Fitting a nanobody to the protease Prp

The site on Prp, a bacterial ribosomal-processing cysteine protease, poses a mixed chemical problem. A helix and a neighboring strand expose greasy side chains, with acidic ones close by. A binder has to cover the first kind without stranding the second away from water.

The target: MIRIATNGLTACQITGHAGYAPKGSDIVCAAVTGIWIGLGFSLEAHSDCLIDVKEIDDGYTMTISHPDASSDLLMKAFITSVSVIADSYPKHIKVITS

The starting nanobody: QVQLQESGGGLVQAGGSLRLSCAASGTGFIILHMGWYRQAPGKERELVAGITSRGSAIYADSVKSRFTISRDNAKNTVYLQMNSLKPEDTAVYYCAALVFRGPFRRYWGQGTQVTVSS

Co-folded model of the target and the binder:
């Protein structure tokens, strides 16, 4: 199961594996990975925030320092995107907002 | 893989100026924002200035108006112009960059000493 934890605006963490299909053929993992990469590049291109990314045991954390209106919107878009995937594959993805 | 090399540190009298440089080298990566952090003895590492790939800059309040960050994207190099230096600016200054090479990862330079004498 992929676990996505967020405070809504300035931090998100992604851990685990979807376990939907064999490695290399897991469309659920590929969708979440694409959304994650898209978030990072969109924050760089369309906001003036600074991003810190740290590797952890089974995933990554991304934190935003100096957030702005654009980074708030992009984080909301990220949460919406992964929540749609989680609704379609509830046994493979969980989104937790704190 | 990605290597960050700082230069330009040293000893300077209070009120003086220094210019730090940091060049990123390596292959197969995309550099996003870059920045400068500093760490004084017995203190935690703190952000001094950050700059996005588009040139938008952020400064710590303690250095605002005295320091100027800039970057040359063609050279993958970030600069810190430090003016009106104070003894409290004495620290090891670290270059940092957010880099994409499959995953995103932050890389750090080795650090350069800046010492401001009163």
């Amino acid at each position: 199961m992929i676990r996505i934890a967020t405070n809504g605006l300035t931090a998100c963490q992604i851990t685990g594996h979807a376990g939907y299909a064999p490695k290399g053929s897991d469309i659920v993992c590929a969708a979440v990975t694409g959304i994650w990469i898209g978030l990072g590049f969109s924050l760089e291109a369309h906001s003036d925030c600074l991003i810190d990314v740290k590797e952890i045991d089974d995933g990554y954390t991304m934190t935003i320092s100096h957030p702005d209106a654009s980074s708030d919107l992009l984080m909301k878009a990220f949460i919406t995107s992964v929540s749609v995937i989680a609704d379609s594959y509830p046994k493979h993805i969980k989104v937790i907002t704190s | 893989q990605v290597q960050l090399q700082e230069s330009g540190g040293g000893l300077v009298q209070a009120g003086g100026s220094l210019r730090l440089s940091c060049a990123a080298s390596g292959t197969g990566f995309i550099i996003l924002h870059m920045g400068w952090y500093r760490q004084a003895p017995g203190k935690e590492r703190e952000l001094v200035a950050g700059i996005t790939s588009r040139g938008s800059a952020i400064y710590a309040d303690s250095v605002k108006s005295r320091f100027t960050i800039s970057r040359d994207n063609a050279k993958n190099t970030v600069y810190l112009q430090m003016n009106s230096l104070k003894p409290e600016d004495t620290a090891v200054y670290y270059c940092a960059a957010l880099v994409f090479r499959g995953p995103f990862r932050r890389y750090w330079g080795q650090g350069t000493q800046v010492t401001v004498s009163s």

All structures and binding outcomes here come from computation, and none has been measured. Residues are numbered sequentially along each chain, not by an antibody scheme. Each trial edits the best nanobody so far, called the parent.

Q: What does L32F+S56K do? The binder's Leu32, in CDR1, touches the target's Phe41 and Glu44, and its Ser56, in CDR2, hydrogen-bonds to the target's Asp48.

A: The pair is a predicted loss, so the parent stays. Phe32 also reaches the target's Gly40, but Lys56 meets Asp48 without a hydrogen bond, and the binder's His33 loses its backbone bond to Glu44. The larger ring may disturb its neighbor, though either edit could be responsible.

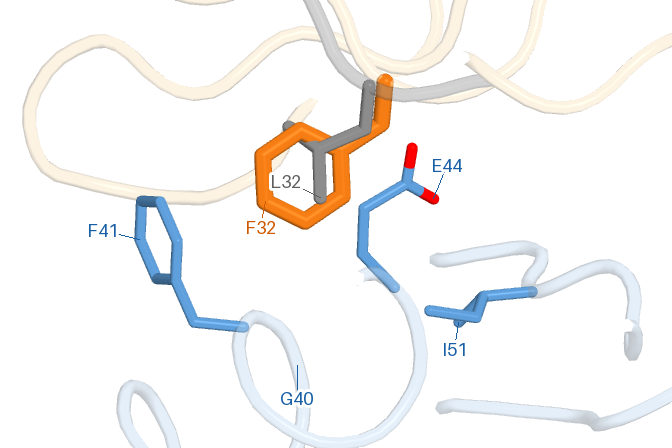
L32F beside the target's Gly40, Phe41, Glu44 and Ile51, with the old side chain gray, the new one orange and target residues blue. Each close-up shows one of several predicted models, with close polar atoms joined by dashes; the text goes by what most predictions agree on, which may be fewer bonds.

Q: How does T52R+P103Y compare? Thr52 in CDR2 rests against the target's Asp48, and Pro103 in CDR3 against its Tyr60.

A: The score is about level, and neither edit is kept. Arg52 makes a salt bridge to Asp48 and hydrogen bonds to the target's backbone from Ser47 to Cys49. Tyr103 only grazes Tyr60, however, and the binder loses Ser56's contact with Asp48 and His33's backbone bond to Glu44. Gains and losses may cancel.

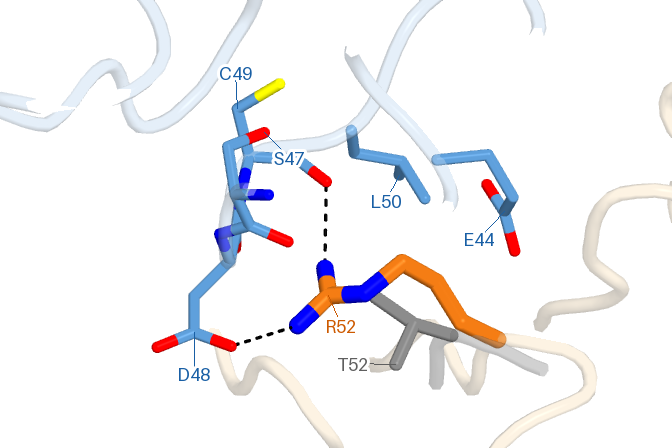
T52R with the target's Glu44, Ser47, Asp48, Cys49 and Leu50.

Q: What about I58H? Ile58 in CDR2 lies against the target's Leu50 and His66.

A: The prediction is essentially unchanged, and the parent stands. His58 keeps both contacts and bonds to the backbone of the target's Asp48. The binder's Arg54 and Arg106 each give up a bond to the target's backbone, which may offset that.

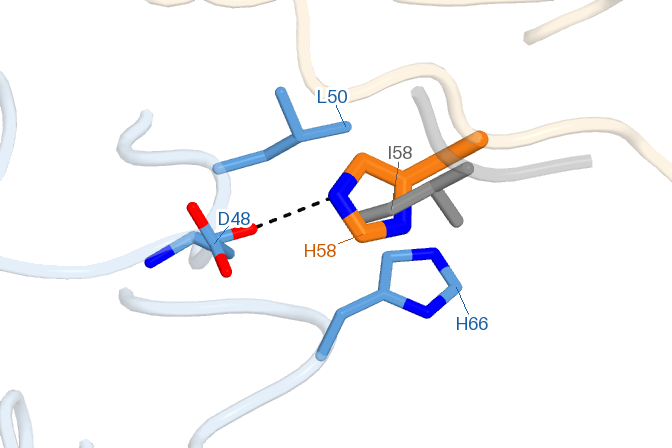
I58H among the target's Asp48, Leu50 and His66.

Q: What comes of F100Y+P103V in CDR3? Phe100 covers Ile37 and Phe41 on the target's helix, while Pro103 touches its Tyr60.

A: This design is superior by the score and becomes the parent. Tyr100 and Val103 touch the same residues as before, so the contacts do not explain the gain. Replacing proline might let the loop settle differently, but neither edit is tested alone.

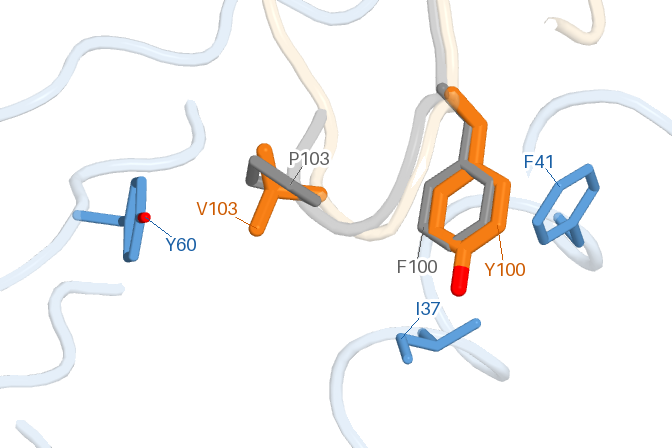
F100Y+P103V with the target's Ile37, Phe41 and Tyr60.

Q: And F104M? Phe104 in CDR3 sits among the target's Trp36, Ile37, Gly40, Phe41, Val53 and Met62.

A: The edit is computed to be unfavorable and is dropped. Met104 no longer reaches Ile37 or Phe41. A thin, flexible chain probably fills this hydrophobic hollow less completely than a broad ring.

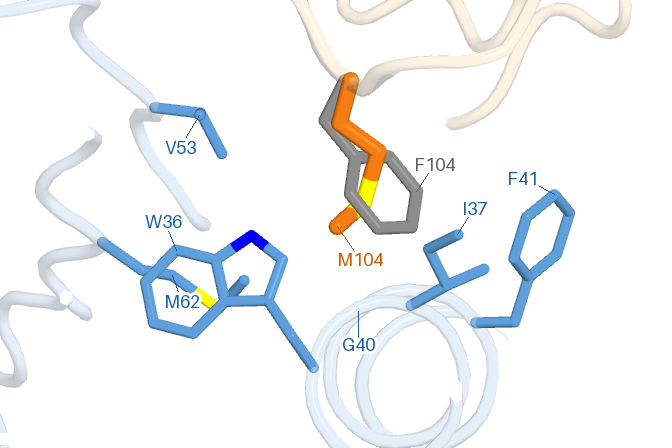
F104M amid the target's Trp36, Ile37, Gly40, Phe41, Val53 and Met62.

Q: Where does S56N+R106H lead? Ser56 hydrogen-bonds to the target's Asp48, and Arg106 in CDR3 forms a salt bridge with its Asp52.

A: There is no clear predicted change, so the parent remains. Asn56 touches Asp48 without bonding to it. His106 trades the salt bridge for hydrogen bonds to the backbone of the target's Ile51 and Val53. An exposed strand edge offers such partners, and they may compensate.

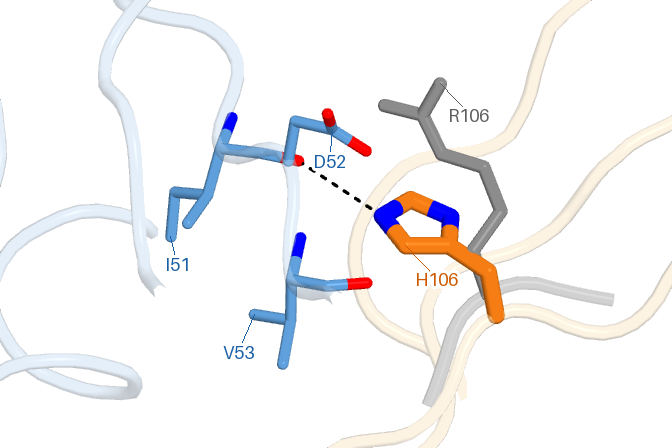
R106H alongside the target's Ile51, Asp52 and Val53.

Q: How does L32N+I58G fare? Leu32 contacts the target's Phe41 and Glu44, and Ile58 its Leu50 and His66.

A: It is inferior by the score and is set aside. Asn32 keeps Glu44 but leaves Phe41, and Gly58, with no side chain, scarcely reaches its partners. Both edits remove nonpolar contact, the likely cost, though their shares are unknown.

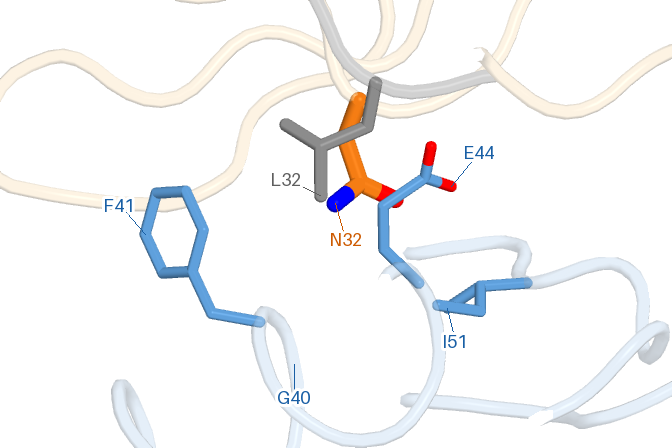
L32N near the target's Gly40, Phe41, Glu44 and Ile51.

Q: What does R106H do alone, given Arg106's salt bridge to the target's Asp52?

A: It is computed to be about neutral and is not adopted. His106 again bonds to the backbone of the target's Ile51 and Val53 while touching Asp52. This position seems not to require a full positive charge.

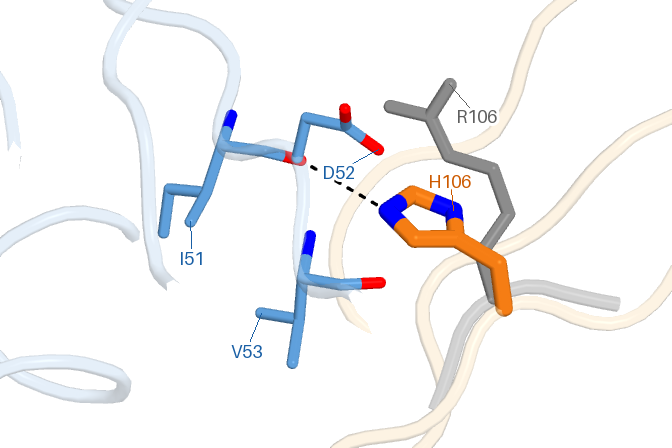
R106H with the target's Ile51, Asp52 and Val53.

Q: What is the effect of L98M? Leu98 in CDR3 leans on Ile51 and Val53 of the target's strand.

A: The result is a predicted gain, and Met98 is carried forward. It keeps both contacts and adds the target's Asp52, although the binder's Leu32 slips off Phe41. The longer, unbranched chain may follow the strand more closely.

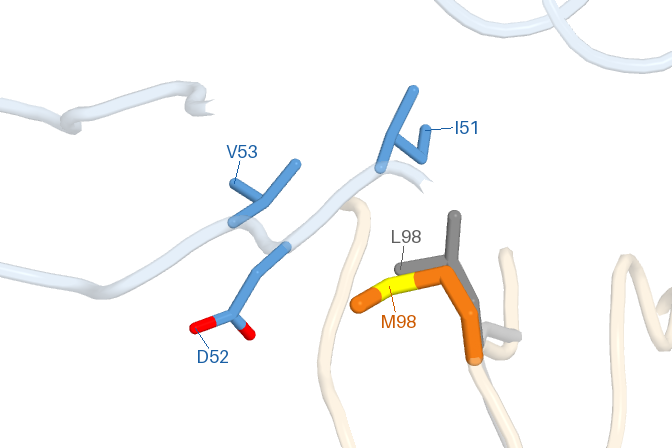
L98M against the target's Ile51, Asp52 and Val53.

Q: How about I58S, where Ile58 spans the target's Leu50 and His66?

A: This is a predicted loss, and Ile58 stays. Ser58 holds on to His66 but not Leu50. Since histidine is tolerated here, the trouble is probably too little bulk rather than polarity itself.

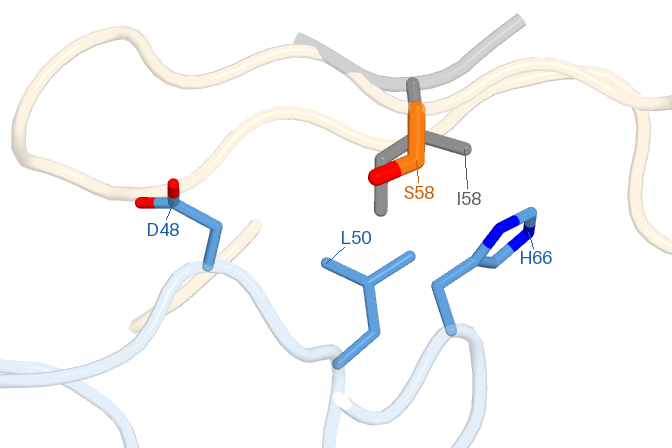
I58S with the target's Asp48, Leu50 and His66.

Q: What follows from H33N+M98E? His33 in CDR1 touches the target's Leu50 and Ile51, bonds to Ile51's backbone, and uses its own backbone to bond to Glu44. Met98 runs along the target's Ile51, Asp52 and Val53.

A: The pair is computed to be strongly unfavorable and is discarded. Asn33 retains only the Leu50 contact and the Ile51 bond. Glu98 bonds to Val53's backbone but brings a negative charge close to Asp52. Repulsion is a plausible cause, though this trial cannot separate the edits.

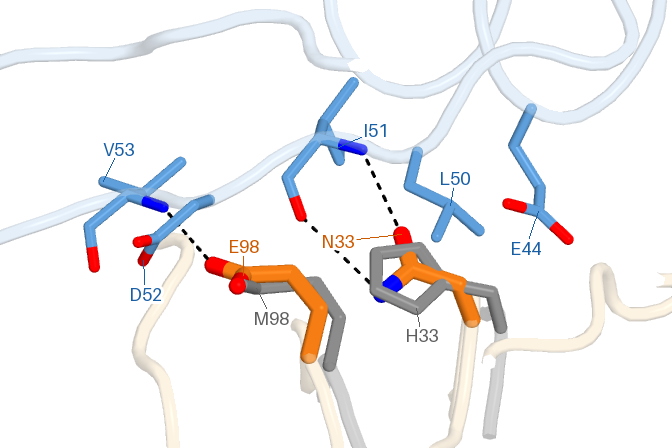
H33N+M98E with the target's Glu44, Leu50, Ile51, Asp52 and Val53.

Q: What happens with R54I+Y100L? Arg54 in CDR2 forms a salt bridge with the target's Asp48 and bonds to the backbone of its Glu44, Ala45 and Ser47. Tyr100 covers the target's Ile37 and Phe41.

A: The design is far inferior by the score and is not kept. The modelled complex is too uncertain for its contacts to be read. Isoleucine cannot make arginine's polar bonds and leucine lacks a ring, so either might contribute.

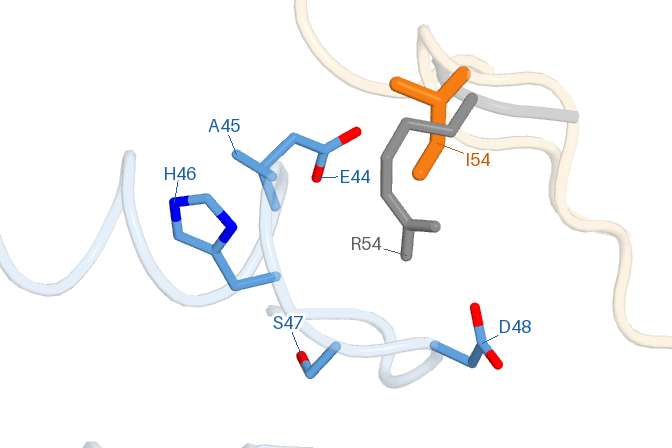
R54I by the target's Glu44, Ala45, Ser47 and Asp48.

Q: What does Y100E do to the position facing the target's Ile37 and Phe41?

A: It brings a large predicted loss, so Tyr100 remains. Glu100 touches Phe41 but not Ile37. A carboxylate is costly to strip of water, and this greasy patch probably offers little in return.

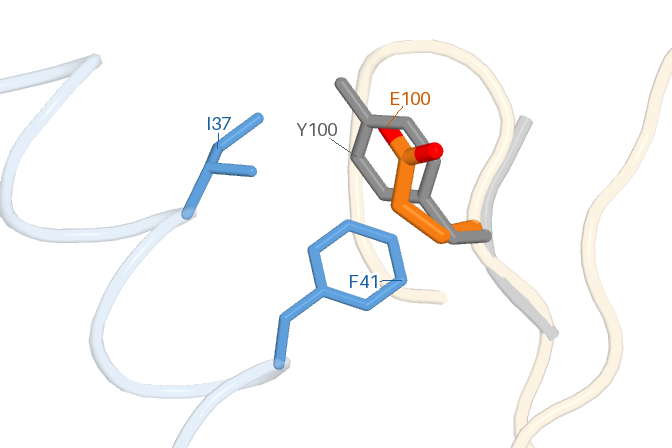
Y100E facing the target's Ile37 and Phe41.

Q: And S53N+Y100D? Ser53 in CDR2 bonds to the target's Glu44 through both side chain and backbone, while Tyr100 lies on its Ile37 and Phe41.

A: This is computed to be highly unfavorable, and the parent holds. Asn53 bonds to Glu44's backbone instead, and nearby hydrogen bonds rearrange. Asp100 misses Ile37, and the binder's Ile30 leaves Phe41. The preceding trial makes the acid a likely culprit, without clearing Asn53.

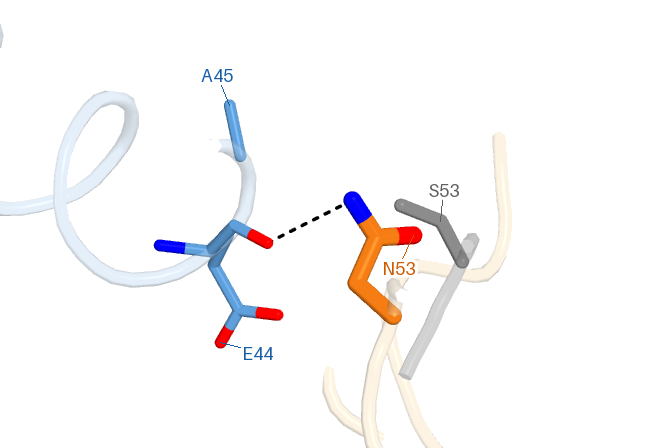
S53N next to the target's Glu44 and Ala45.

Q: How does R54W+Y100W turn out? Arg54 engages the target's Asp48 and the backbone at the helix end, and Tyr100 its Ile37 and Phe41.

A: The predicted loss is large, and both edits are dropped. Trp100 keeps the same partners, whereas Trp54 holds only the target's Ala45. Losing the salt bridge may be the main cost, but a poor fit of the bigger ring at 100 cannot be excluded.

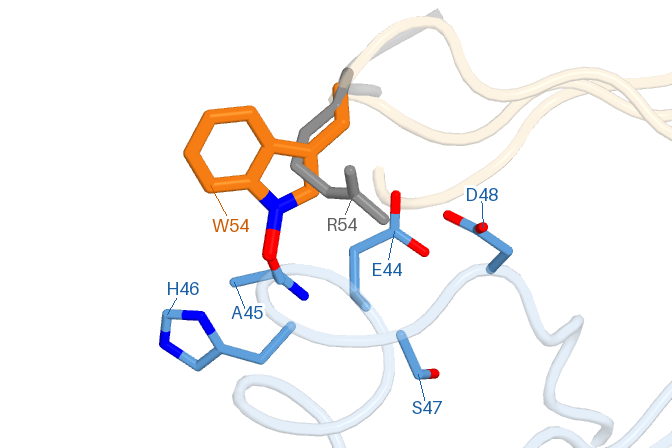
R54W with the target's Glu44, Ala45, Ser47 and Asp48.

Q: What about R54K+R106K? These arginines pair with the target's Asp48 and Asp52, respectively, and both bond to its backbone.

A: The design is about even by the score, leaving the parent in place. Both salt bridges survive, while only Lys54 retains a backbone bond, to the target's Ser47. At 54, this suggests that charge matters more than arginine's full set of hydrogen bonds.

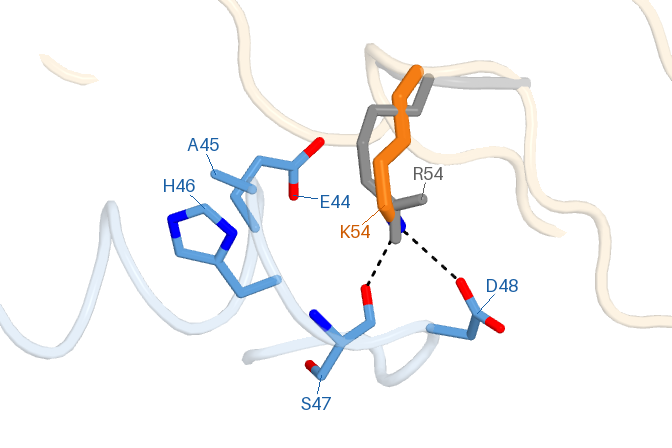
R54K beside the target's Glu44, Ala45, Ser47 and Asp48.

Q: What does H33N+I58H give? His33 contacts the target's Glu44, Leu50 and Ile51, and Ile58 its Leu50 and His66.

A: The combination is computed to be favorable and becomes the parent. Asn33 preserves the bonds to Glu44 and to Ile51's backbone, and His58 adds one to the backbone of the target's Asp48. The binder's Phe104 also regains the target's Trp36, while a few other contacts lapse. I58H was neutral in an earlier parent, so the gain may depend on the pairing or the changed background. Asn33's success here also points toward Glu98 as the earlier problem.

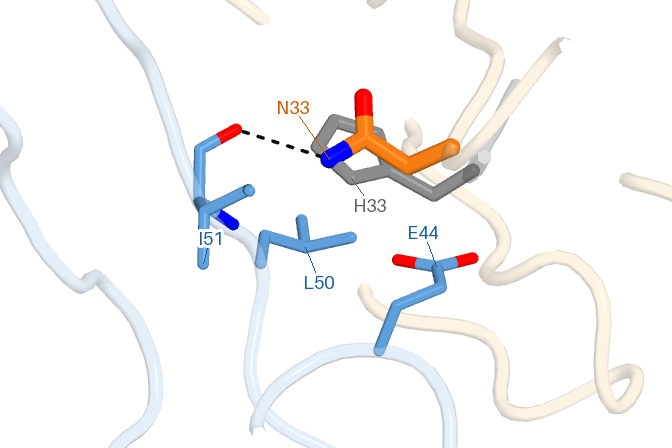
H33N with the target's Glu44, Leu50 and Ile51.

The best design overall carries H33N+I58H+L98M+F100Y+P103V. It is far superior to the start by the score, and its interface is predicted with confidence.

Its sequence: QVQLQESGGGLVQAGGSLRLSCAASGTGFIILNMGWYRQAPGKERELVAGITSRGSAHYADSVKSRFTISRDNAKNTVYLQMNSLKPEDTAVYYCAAMVYRGVFRRYWGQGTQVTVSS

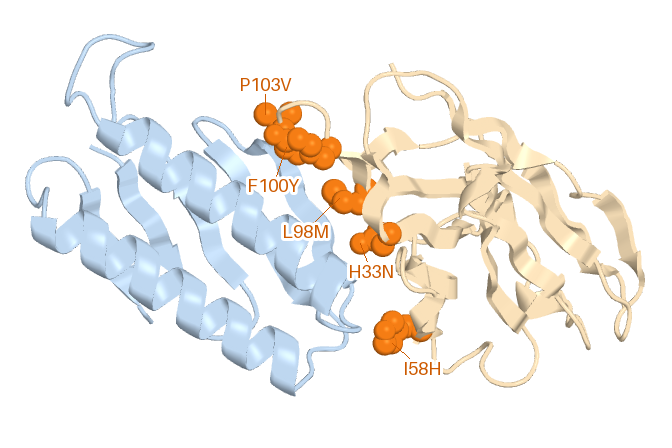
The final complex, with the target pale blue, the binder pale orange and side chains that differ from the start as orange spheres.

So what does Prp want from a binder? The predictions favor a hydrophobic center, with the binder's Phe104 in the hollow between helix and strand, Tyr100 over the target's Ile37 and Phe41, and Met98 along its Ile51 to Val53. The binder's Ile30 and Leu32 help cover Phe41, and Val103 meets the target's Tyr60. Position 58 needs enough bulk to reach the target's Leu50, as isoleucine and histidine have.

Around that center, the predictions favor partners for the target's acids and exposed backbone. The binder's Asn33 and Ser53 bond to Glu44, arginine or lysine at 54 pairs with Asp48, and Arg105 reaches Glu55 in the final model. Position 106, by the target's Asp52, accepts arginine, lysine or histidine. They disfavor an acid at 100, methionine at 104 and a small residue at 58. On the weaker evidence of paired edits, it also seems best to avoid an acid at 98 or an uncharged, greasy side chain at 54.